The starting design was a 75-residue minibinder with four strands and a helix, and it sat against its target, a DUF4242 domain-containing protein from Cyanophyceae, with its first strand paired between two target strands. All structures were models, and all binding outcomes were predicted from them rather than measured.

Target sequence: MRKLPCFEVRNARWQYSLLSVDRDRMICTFEAPDAESVRQAYRQANADFGKKIWTAGVIDSENISPLGNEAILQVFEATYPNGFTDADWNEILMCEREGAIELVGSYISLDKTRVLCELKASDAAAIREVYSKAGIKCDRVWSAEVLQP

Starting binder sequence: MKKKKEKVIVEYKFYPGKGPSDVLYIVMFKPKNSDEPSSMLVFRGVDEKEVEEKIEELKKEYPDAKVVVVPIRIR

Modelled complex:
């Protein structure tokens, strides 16, 4: 009898991944009962290395476009040591409207200190230019190949 | 029993290095008679030929599988 996959046994279902074009970073997105289920799946697969696993809230899900069939997305990462606020979100939304940027994914950690946004834009430099002009502080903006079912 | 599911994010950072590398494989496939999202299988290989053989085996069993090879250097 074939061994069951470590993720499926735990109802940790892979949704999509974003692999940086430089191949130095990747984000994998799951739907799962909890982050521990995903963590245990990685541990049992002997792949418990070099990663950070967290439960994400979805910011403003009603106003976010579906992912679609894009081959490339831009990823924006930011850290808010004092907590991400509605005012911070409004600044990002204003940049989207002014800068030809379309948000297709926005995630926040439960303690509100880490934000990931997934964006349609011409390239990562365009995102940086728009956000720099608006004074939005970011950790990184990088281009990613979209891996999906 | 259907439990409400959460969104979970896994972030990897890969480090450049020299010497032997392990390779993490993520295999995506869609079961023929399912509306559920594709499954993920994770394999760990240490030899490029073994990895190629495993990929060929997976494609025979799951012809519609998408195989993503992510080289991860682990010690």
């Amino acid at each position: 009898m074939r061994k069951l996959p470590c993720f499926e046994v735990r109802n940790a279902r892979w949704q999509y991944s974003l692999l940086s074009v430089d191949r130095d970073r990747m984000i994998c997105t799951f739907e799962a009962p909890d982050a521990e289920s995903v963590r245990q799946a990685y541990r049992q697969a002997n792949a418990d290395f070099g990663k950070k696993i967290w439960t994400a809230g979805v910011i403003d899900s009603e106003n976010i476009s579906p992912l679609g069939n894009e081959a490339i997305l831009q990823v924006f990462e930011a850290t808010y040591p004092n907590g991400f606020t509605d005012a911070d979100w409004n600044e990002i939304l204003m940049c989207e409207r002014e800068g030809a940027i379309e948000l297709v994914g926005s995630y926040i950690s439960l303690d509100k200190t880490r934000v990931l946004c997934e964006l349609k834009a011409s390239d990562a430099a365009a995102i940086r230019e728009v956000y720099s002009k608006a004074g939005i502080k970011c950790d990184r903006v990088w281009s990613a190949e979209v891996l999906q079912p | 029993m259907k439990k409400k599911k959460e969104k979970v994010i896994v972030e990897y950072k890969f480090y450049p290095g020299k010497g032997p590398s392990d390779v993490l494989y993520i295999v995506m496939f869609k079961p023929k008679n399912s509306d559920e999202p594709s499954s993920m299988l994770v394999f760990r290989g240490v030899d490029e030929k073994e990895v190629e053989e495993k990929i060929e085996e997976l494609k025979k069993e799951y012809p519609d599988a998408k195989v993503v090879v992510v080289p991860i250097r682990i010690r």

Binder residues E6 to F14 formed backbone hydrogen bonds alternately with target segments D24 to A32 and G50 to A56. Along this stretch, binder V8, V10 and Y12 faced a largely nonpolar surface that included target M26, F30, V38 and Y42, while binder I9 lay against target W54 and Y107. Binder K7 and E11 formed salt bridges with target E31 and R114, respectively. The binder's second and third strands added packing around target W14. Each variant was made from the best design at that point, termed the baseline, and compared with it.

S39Q was predicted to be tolerated, with no clear gain, and was not adopted. This third-strand serine had hydrogen-bonded to target E8. Glutamine kept the bond and also laid its longer side chain against E8, an addition that apparently counted for little.

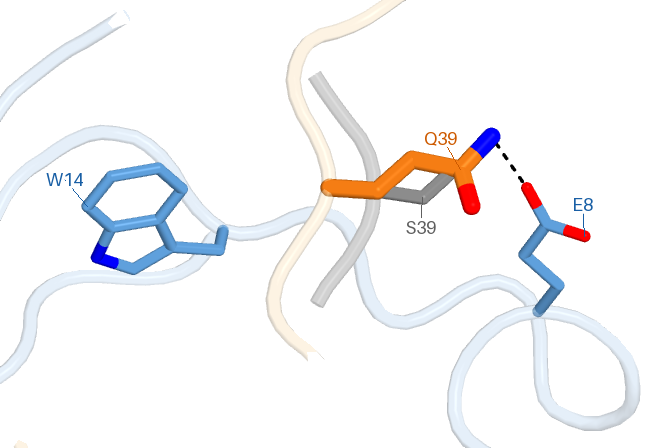
Binder S39Q beside target E8 and W14, with the old side chain in gray, the new one in orange and target residues in blue. These views use one predicted model apiece and draw its polar contacts as dashes; the text follows the consensus of the predictions, so the two can differ.

K5R/L41N came out level with the baseline in the prediction and was set aside. In the loop before the first strand, arginine added hydrogen bonds to target N11 but, like lysine, stayed near the positive charge of target R13. In the third strand, asparagine gave up most of leucine's contact with target P5. The gain and the loss may have offset each other.

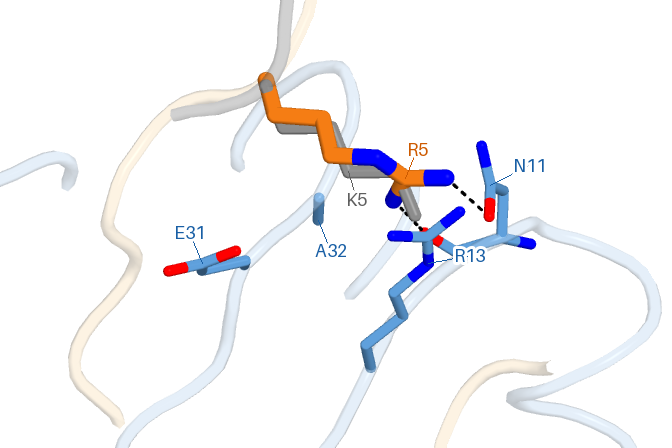
Binder K5R with target N11, R13, E31 and A32.

V42W left predicted affinity essentially unchanged, so the starting design remained the baseline. The third-strand valine had only grazed target A45 and A47, whereas tryptophan reached the rings of target Y42 and F49. The contacts did not reveal why this extra aromatic packing brought no benefit.

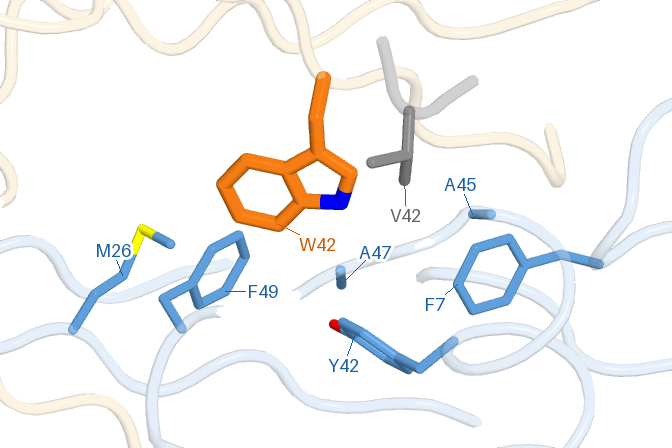
Binder V42W among target Y42, A45, A47 and F49.

V10I/K66E was far superior by the score and became the baseline. Isoleucine, in the middle of the first strand, preserved the backbone bond to target C28 and the packing against target F30, Y42 and I53, while exchanging a contact with target K51 for one with V38. Its additional carbon plausibly filled this nonpolar site more fully. In the fourth strand, K66 had scarcely met target Q148, and glutamate found no lasting partner. Position 10 was thus the likelier source of the gain, although the mutations were not tested separately.

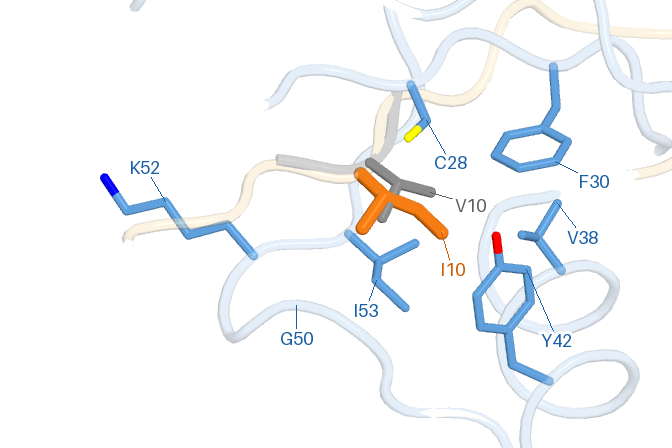
Binder V10I surrounded by target C28, F30, V38, Y42 and I53.

I9Y/K13Y was disfavored by the calculation and dropped. Tyrosine at first-strand position 9 retained isoleucine's contacts with target W54, A56, Y107 and L116 and added I27 and T29. At position 13, however, tyrosine could not maintain the salt bridge that lysine made with target D24 in this baseline, and binder K7 lost its bridge to target E31. These charge pairs may have been worth more than the added packing.

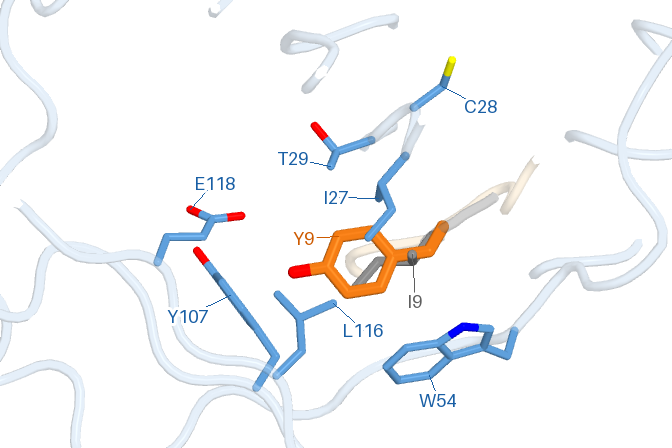
Binder I9Y near target I27, T29, W54, Y107 and L116.

With I10Y, predicted affinity fell, and isoleucine was kept. Tyrosine formed hydrogen bonds with target D48 and the backbone of target F49 and G50, but it no longer touched target F30 or V38. This single mutation suggested that polar bonds to the neighboring loop were a poor substitute for aliphatic packing within the site.

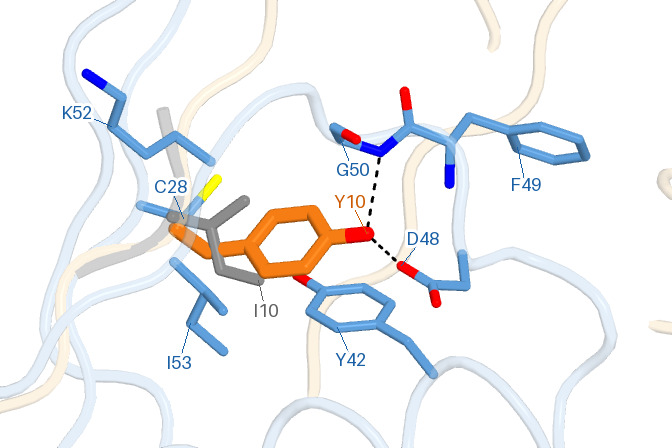
Binder I10Y with target Y42, D48, F49, G50 and I53.

E6V/V8I, at the beginning of the first strand, came out behind in the prediction and was discarded. Valine at position 6 retained the backbone bond to target A32 and the contact with target T55. Isoleucine at position 8 still lay against target D34, A35 and V38, and extended to I53 and T55. No lost contact accounted for the decline, though crowding or removal of the glutamate charge might have contributed.

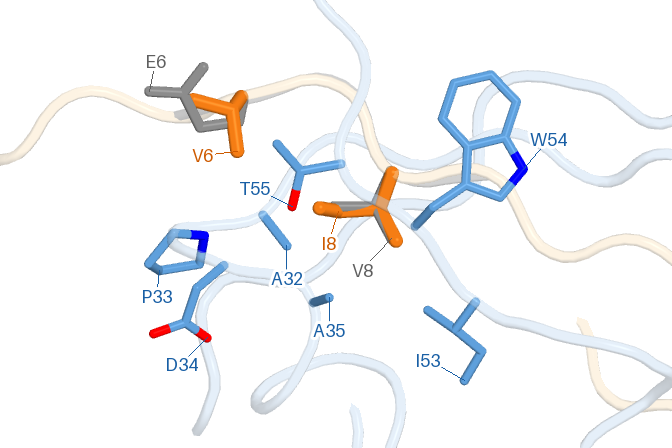
Binder E6V/V8I alongside target A32, D34, A35, I53 and T55.

M40Q/L41A was predicted to be damaging and was not retained. In the baseline's third strand, methionine rested on target W14 and C28, and leucine on target F7, Y42, A45 and A47. Glutamine instead contacted target F30 and made a backbone bond to target V9, while alanine touched only target E8. Making one side chain polar and shortening the other probably weakened a second hydrophobic patch.

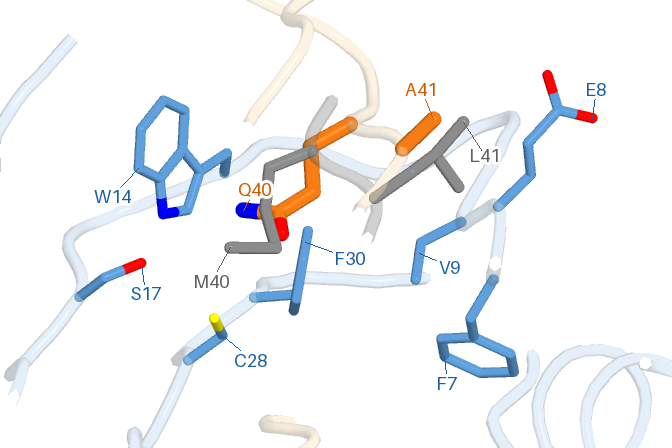
Binder M40Q/L41A with target F7, E8, V9, W14, C28 and F30.

P37W/V42H was markedly inferior by the score, and the baseline stood. In the loop before the third strand, tryptophan traded proline's contact with target R13 for contacts with target W14 and P149. Histidine at position 42 still bonded to the backbone of target D48, but left target M26 for Y42. Binder I26 and K30 also lost their packing against target L147 and P149. Replacing a rigid proline with a bulky residue may have disturbed this region, but histidine's share could not be separated.

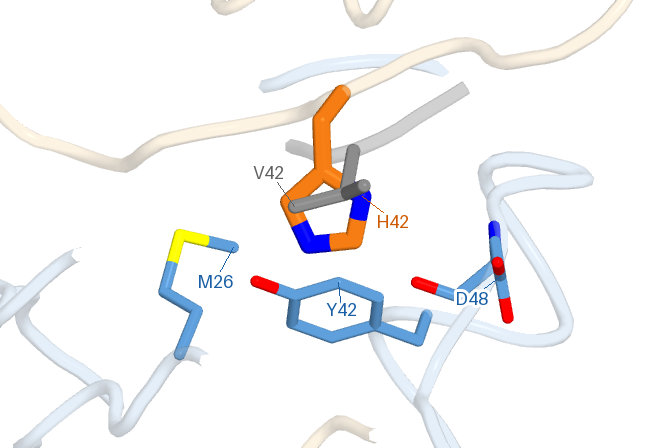
Binder V42H beside target M26, Y42 and D48.

S39Q, now made on the V10I/K66E background, was predicted to be advantageous and was carried forward. Serine and glutamine both lay against target F7 here, and binder K5 lost a hydrogen bond to the backbone of target N11, so the contacts offered no clear explanation. Because the same mutation had been neutral in the starting design, its value appeared to depend on the surrounding structure.

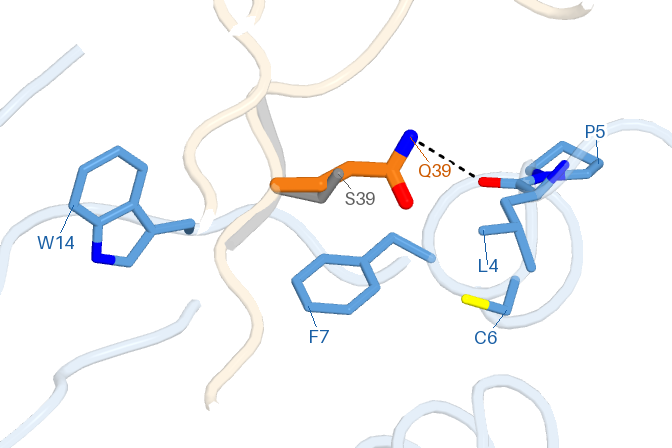
Binder S39Q near target L4, P5, F7 and W14.

Predicted affinity fell steeply with E6W/M40Y, which was rejected. Binder E6 had paired with the backbone of target A32, and binder M40 had nestled against target W14 and C28. The variant could not be placed reliably on the target, leaving its contacts unknown. One or both aromatic side chains may have been too large for their sites.

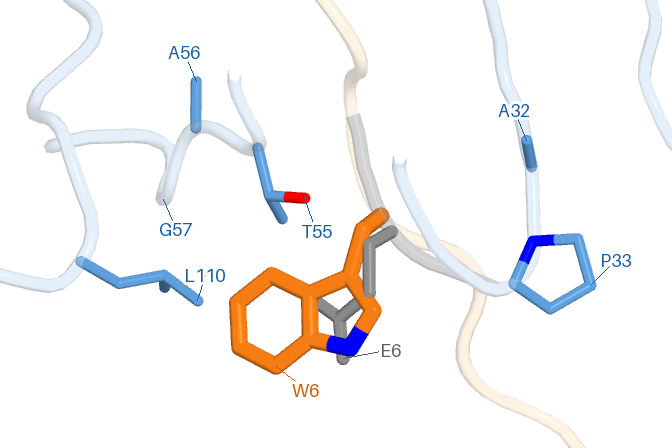
Binder E6W with target A32, P33, T55 and A56.

L41K/R75H was strongly disfavored by the calculation and was not kept. Lysine made none of leucine's contacts with target Y42, A45 and A47, consistent with a charged group being ill suited to that nonpolar surface. At the binder's C terminus, histidine lost arginine's hydrogen bonds to the backbone of target V21 and R23. The binder also shifted on the target, and binder E11 lost its backbone bond to target K51, so the disturbance extended to the first strand.

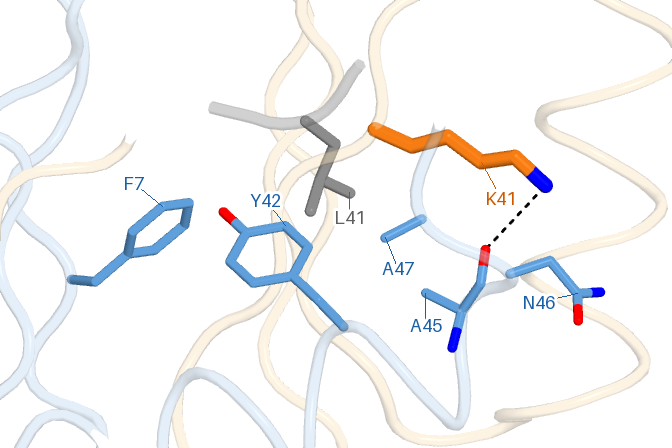
Binder L41K beside target F7, Y42, A45 and A47.

I10M/R75N came out ahead in the prediction and became the baseline, with S39Q and K66E retained. Methionine preserved the backbone bond to target C28 and the packing against target F30, Y42, F49 and I53, and touched target G50 in place of V38. Its flexible, unbranched chain may have adapted better to this aromatic site. Asparagine lost the terminal arginine's hydrogen bonds and only brushed target D22 and R23. Those bonds therefore seemed dispensable here, although neither mutation could be credited alone.

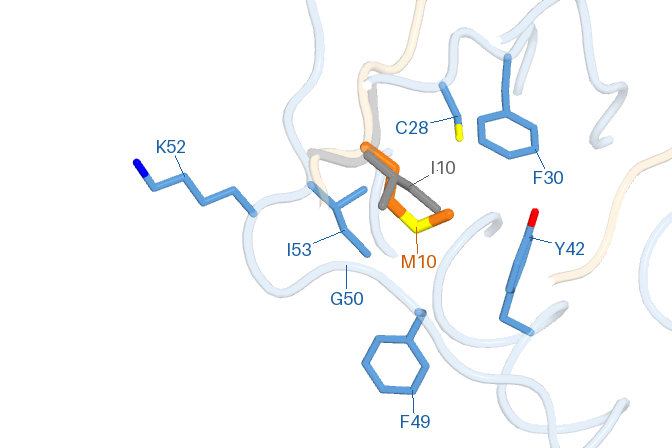
Binder I10M among target F30, Y42, F49, G50 and I53.

M10F/K54R was predicted to be severely damaging and was abandoned. Phenylalanine touched the same target residues as methionine, so the identity of its partners did not explain the result, though a rigid ring might have fitted them less comfortably. In the binder helix, K54 had made only marginal contact with target N46. Arginine bonded to the backbone of target A45 but approached the like charge of target K3, another possible penalty.

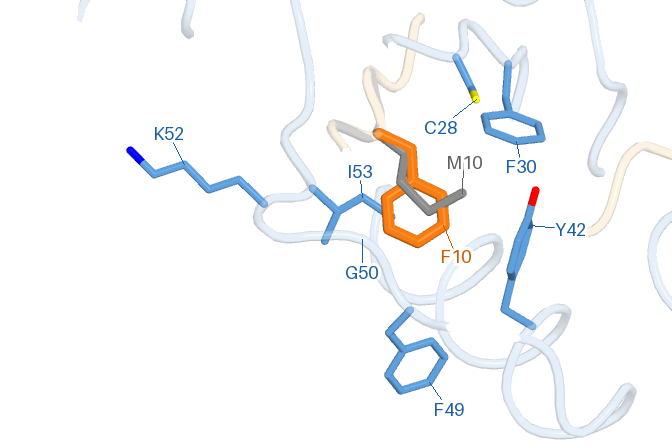
Binder M10F with target C28, F30, Y42, F49 and I53.

F14L/M40L fell far behind the baseline in the prediction. Just past the first strand, leucine at position 14 kept the backbone bond to target D24 and gained contact with target R23, but lost phenylalanine's packing against target M26. Leucine at position 40 still met target W14 but no longer reached target C28. Both mutations thus reduced coverage of the same target strand, a plausible cause of the decline, and neither was kept.

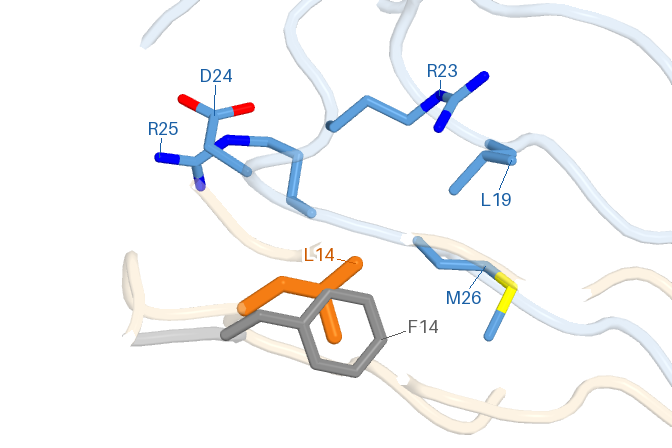
Binder F14L near target R23, D24, R25 and M26.

I9W/F14E was far inferior by the score and was discarded. Binder I9 had fitted among target T29, W54, Y107 and L116, and binder F14 had covered target D24, R25 and M26. No trustworthy arrangement emerged for the variant. Tryptophan may have overfilled the first site, and glutamate may have been repelled by target D24, but both ideas rested on the baseline structure alone.

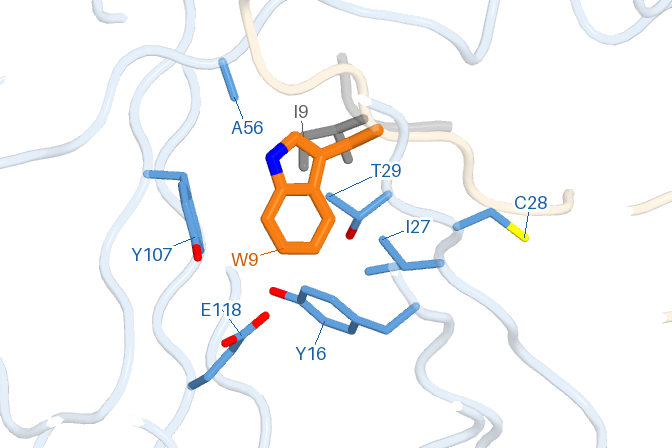
Binder I9W with target I27, T29, A56 and Y107.

For K2H/S38N, predicted affinity fell sharply, leaving the baseline in place. Neither residue at position 2, near the binder's N terminus, engaged the target consistently. In the loop before the third strand, serine had fitted against target W14 and P149. Asparagine kept the P149 contact but replaced the W14 packing with a backbone bond, while binder F29 lost target L4 and binder K30 lost its bond to target Q148. A local rearrangement was possible, although these changes did not clearly explain so large a drop.

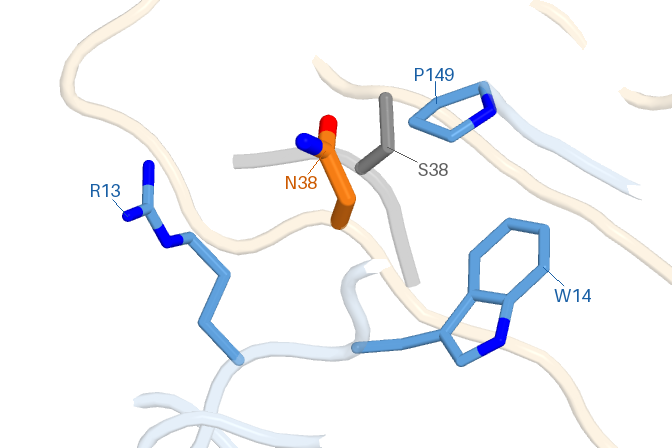
Binder S38N beside target R13, W14 and P149.

K5L/M40L was heavily disfavored by the calculation and was not adopted. Leucine at loop position 5 added target A32 and P33 to the existing contact with target N11. At position 40, leucine stayed on target W14 but exchanged target C28 for L147, and nearby binder E36 and Q39 lost hydrogen bonds to target R13 and A12, respectively. Both variants containing M40L had now fared badly, suggesting that methionine's longer reach mattered, although M40L was never tested alone.

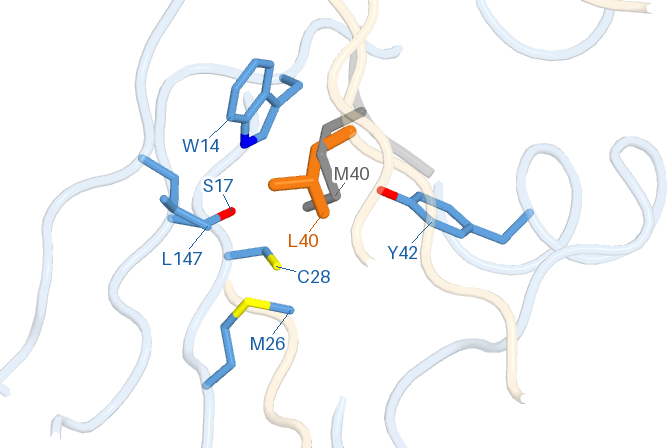
Binder M40L among target W14, C28, Y42 and L147.

V42I came out behind in the prediction, and valine was kept. Isoleucine maintained the backbone bond to target D48 and added packing against target M26 and D48. Meanwhile, binder Y12 lost contact with target M26 and C28, and binder E11 lost its backbone bond to target K51. Since tryptophan had been tolerated here in the starting design, size alone was an unlikely cause; in this background, isoleucine may have competed with the first strand for the same surface.

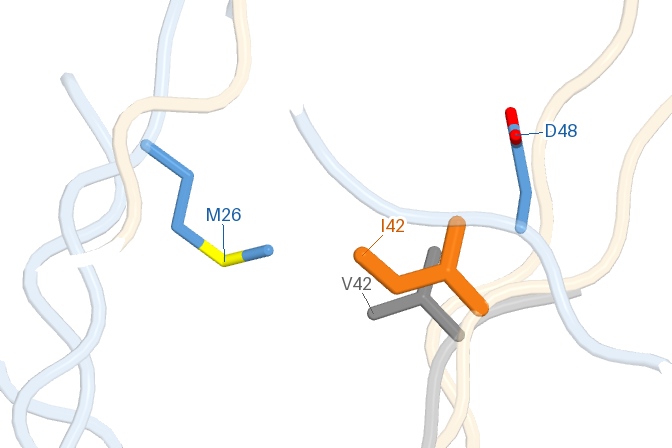
Binder V42I with target M26 and D48.

The best design overall was the baseline established by I10M/R75N. It differed from the starting design by V10M/S39Q/K66E/R75N, was far superior to it by the score, and had a confidently modeled interface.

Final binder sequence: MKKKKEKVIMEYKFYPGKGPSDVLYIVMFKPKNSDEPSQMLVFRGVDEKEVEEKIEELKKEYPDAEVVVVPIRIN

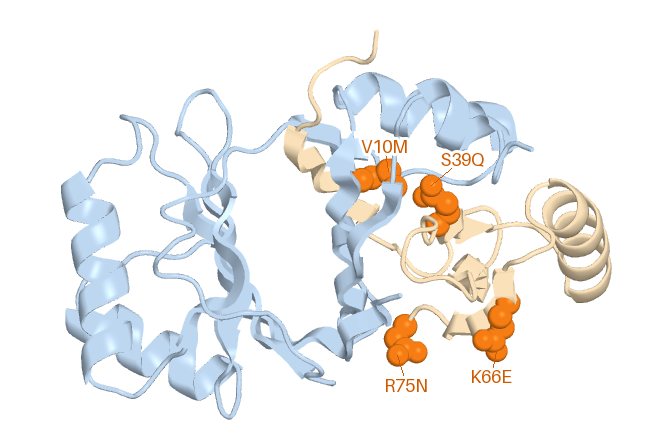
The whole final complex, with the target in pale blue, the binder in pale orange and the side chains that differ from the start as orange spheres.

Taken together, the predictions favored a binder whose residues 6 to 14 paired with target strands on both sides. At binder position 10, they preferred an aliphatic side chain larger than valine, namely isoleucine or methionine, against target F30, Y42 and I53, though each arrived with a second mutation. Variants with an aromatic ring there were disfavored. The best design kept compact nonpolar residues at positions 8 and 9, aromatic residues at 12 and 14 over target M26, and charges at 7, 11 and 13 complementary to target E31, R114 and D24.

In and beside the binder's third strand, the predictions favored glutamine at 39 once V10I/K66E was present, methionine at 40 against target W14 and C28, leucine at 41 on the nonpolar patch around target Y42, and valine at 42, preceded by proline and serine at 37 and 38. The evidence for positions 37, 38, 40 and 41 came only from paired mutations. The calculations generally disfavored variants that broke the salt bridges, made the hydrophobic patch polar or added bulk along the first strand outside position 10, and additional contacts did not by themselves raise predicted affinity.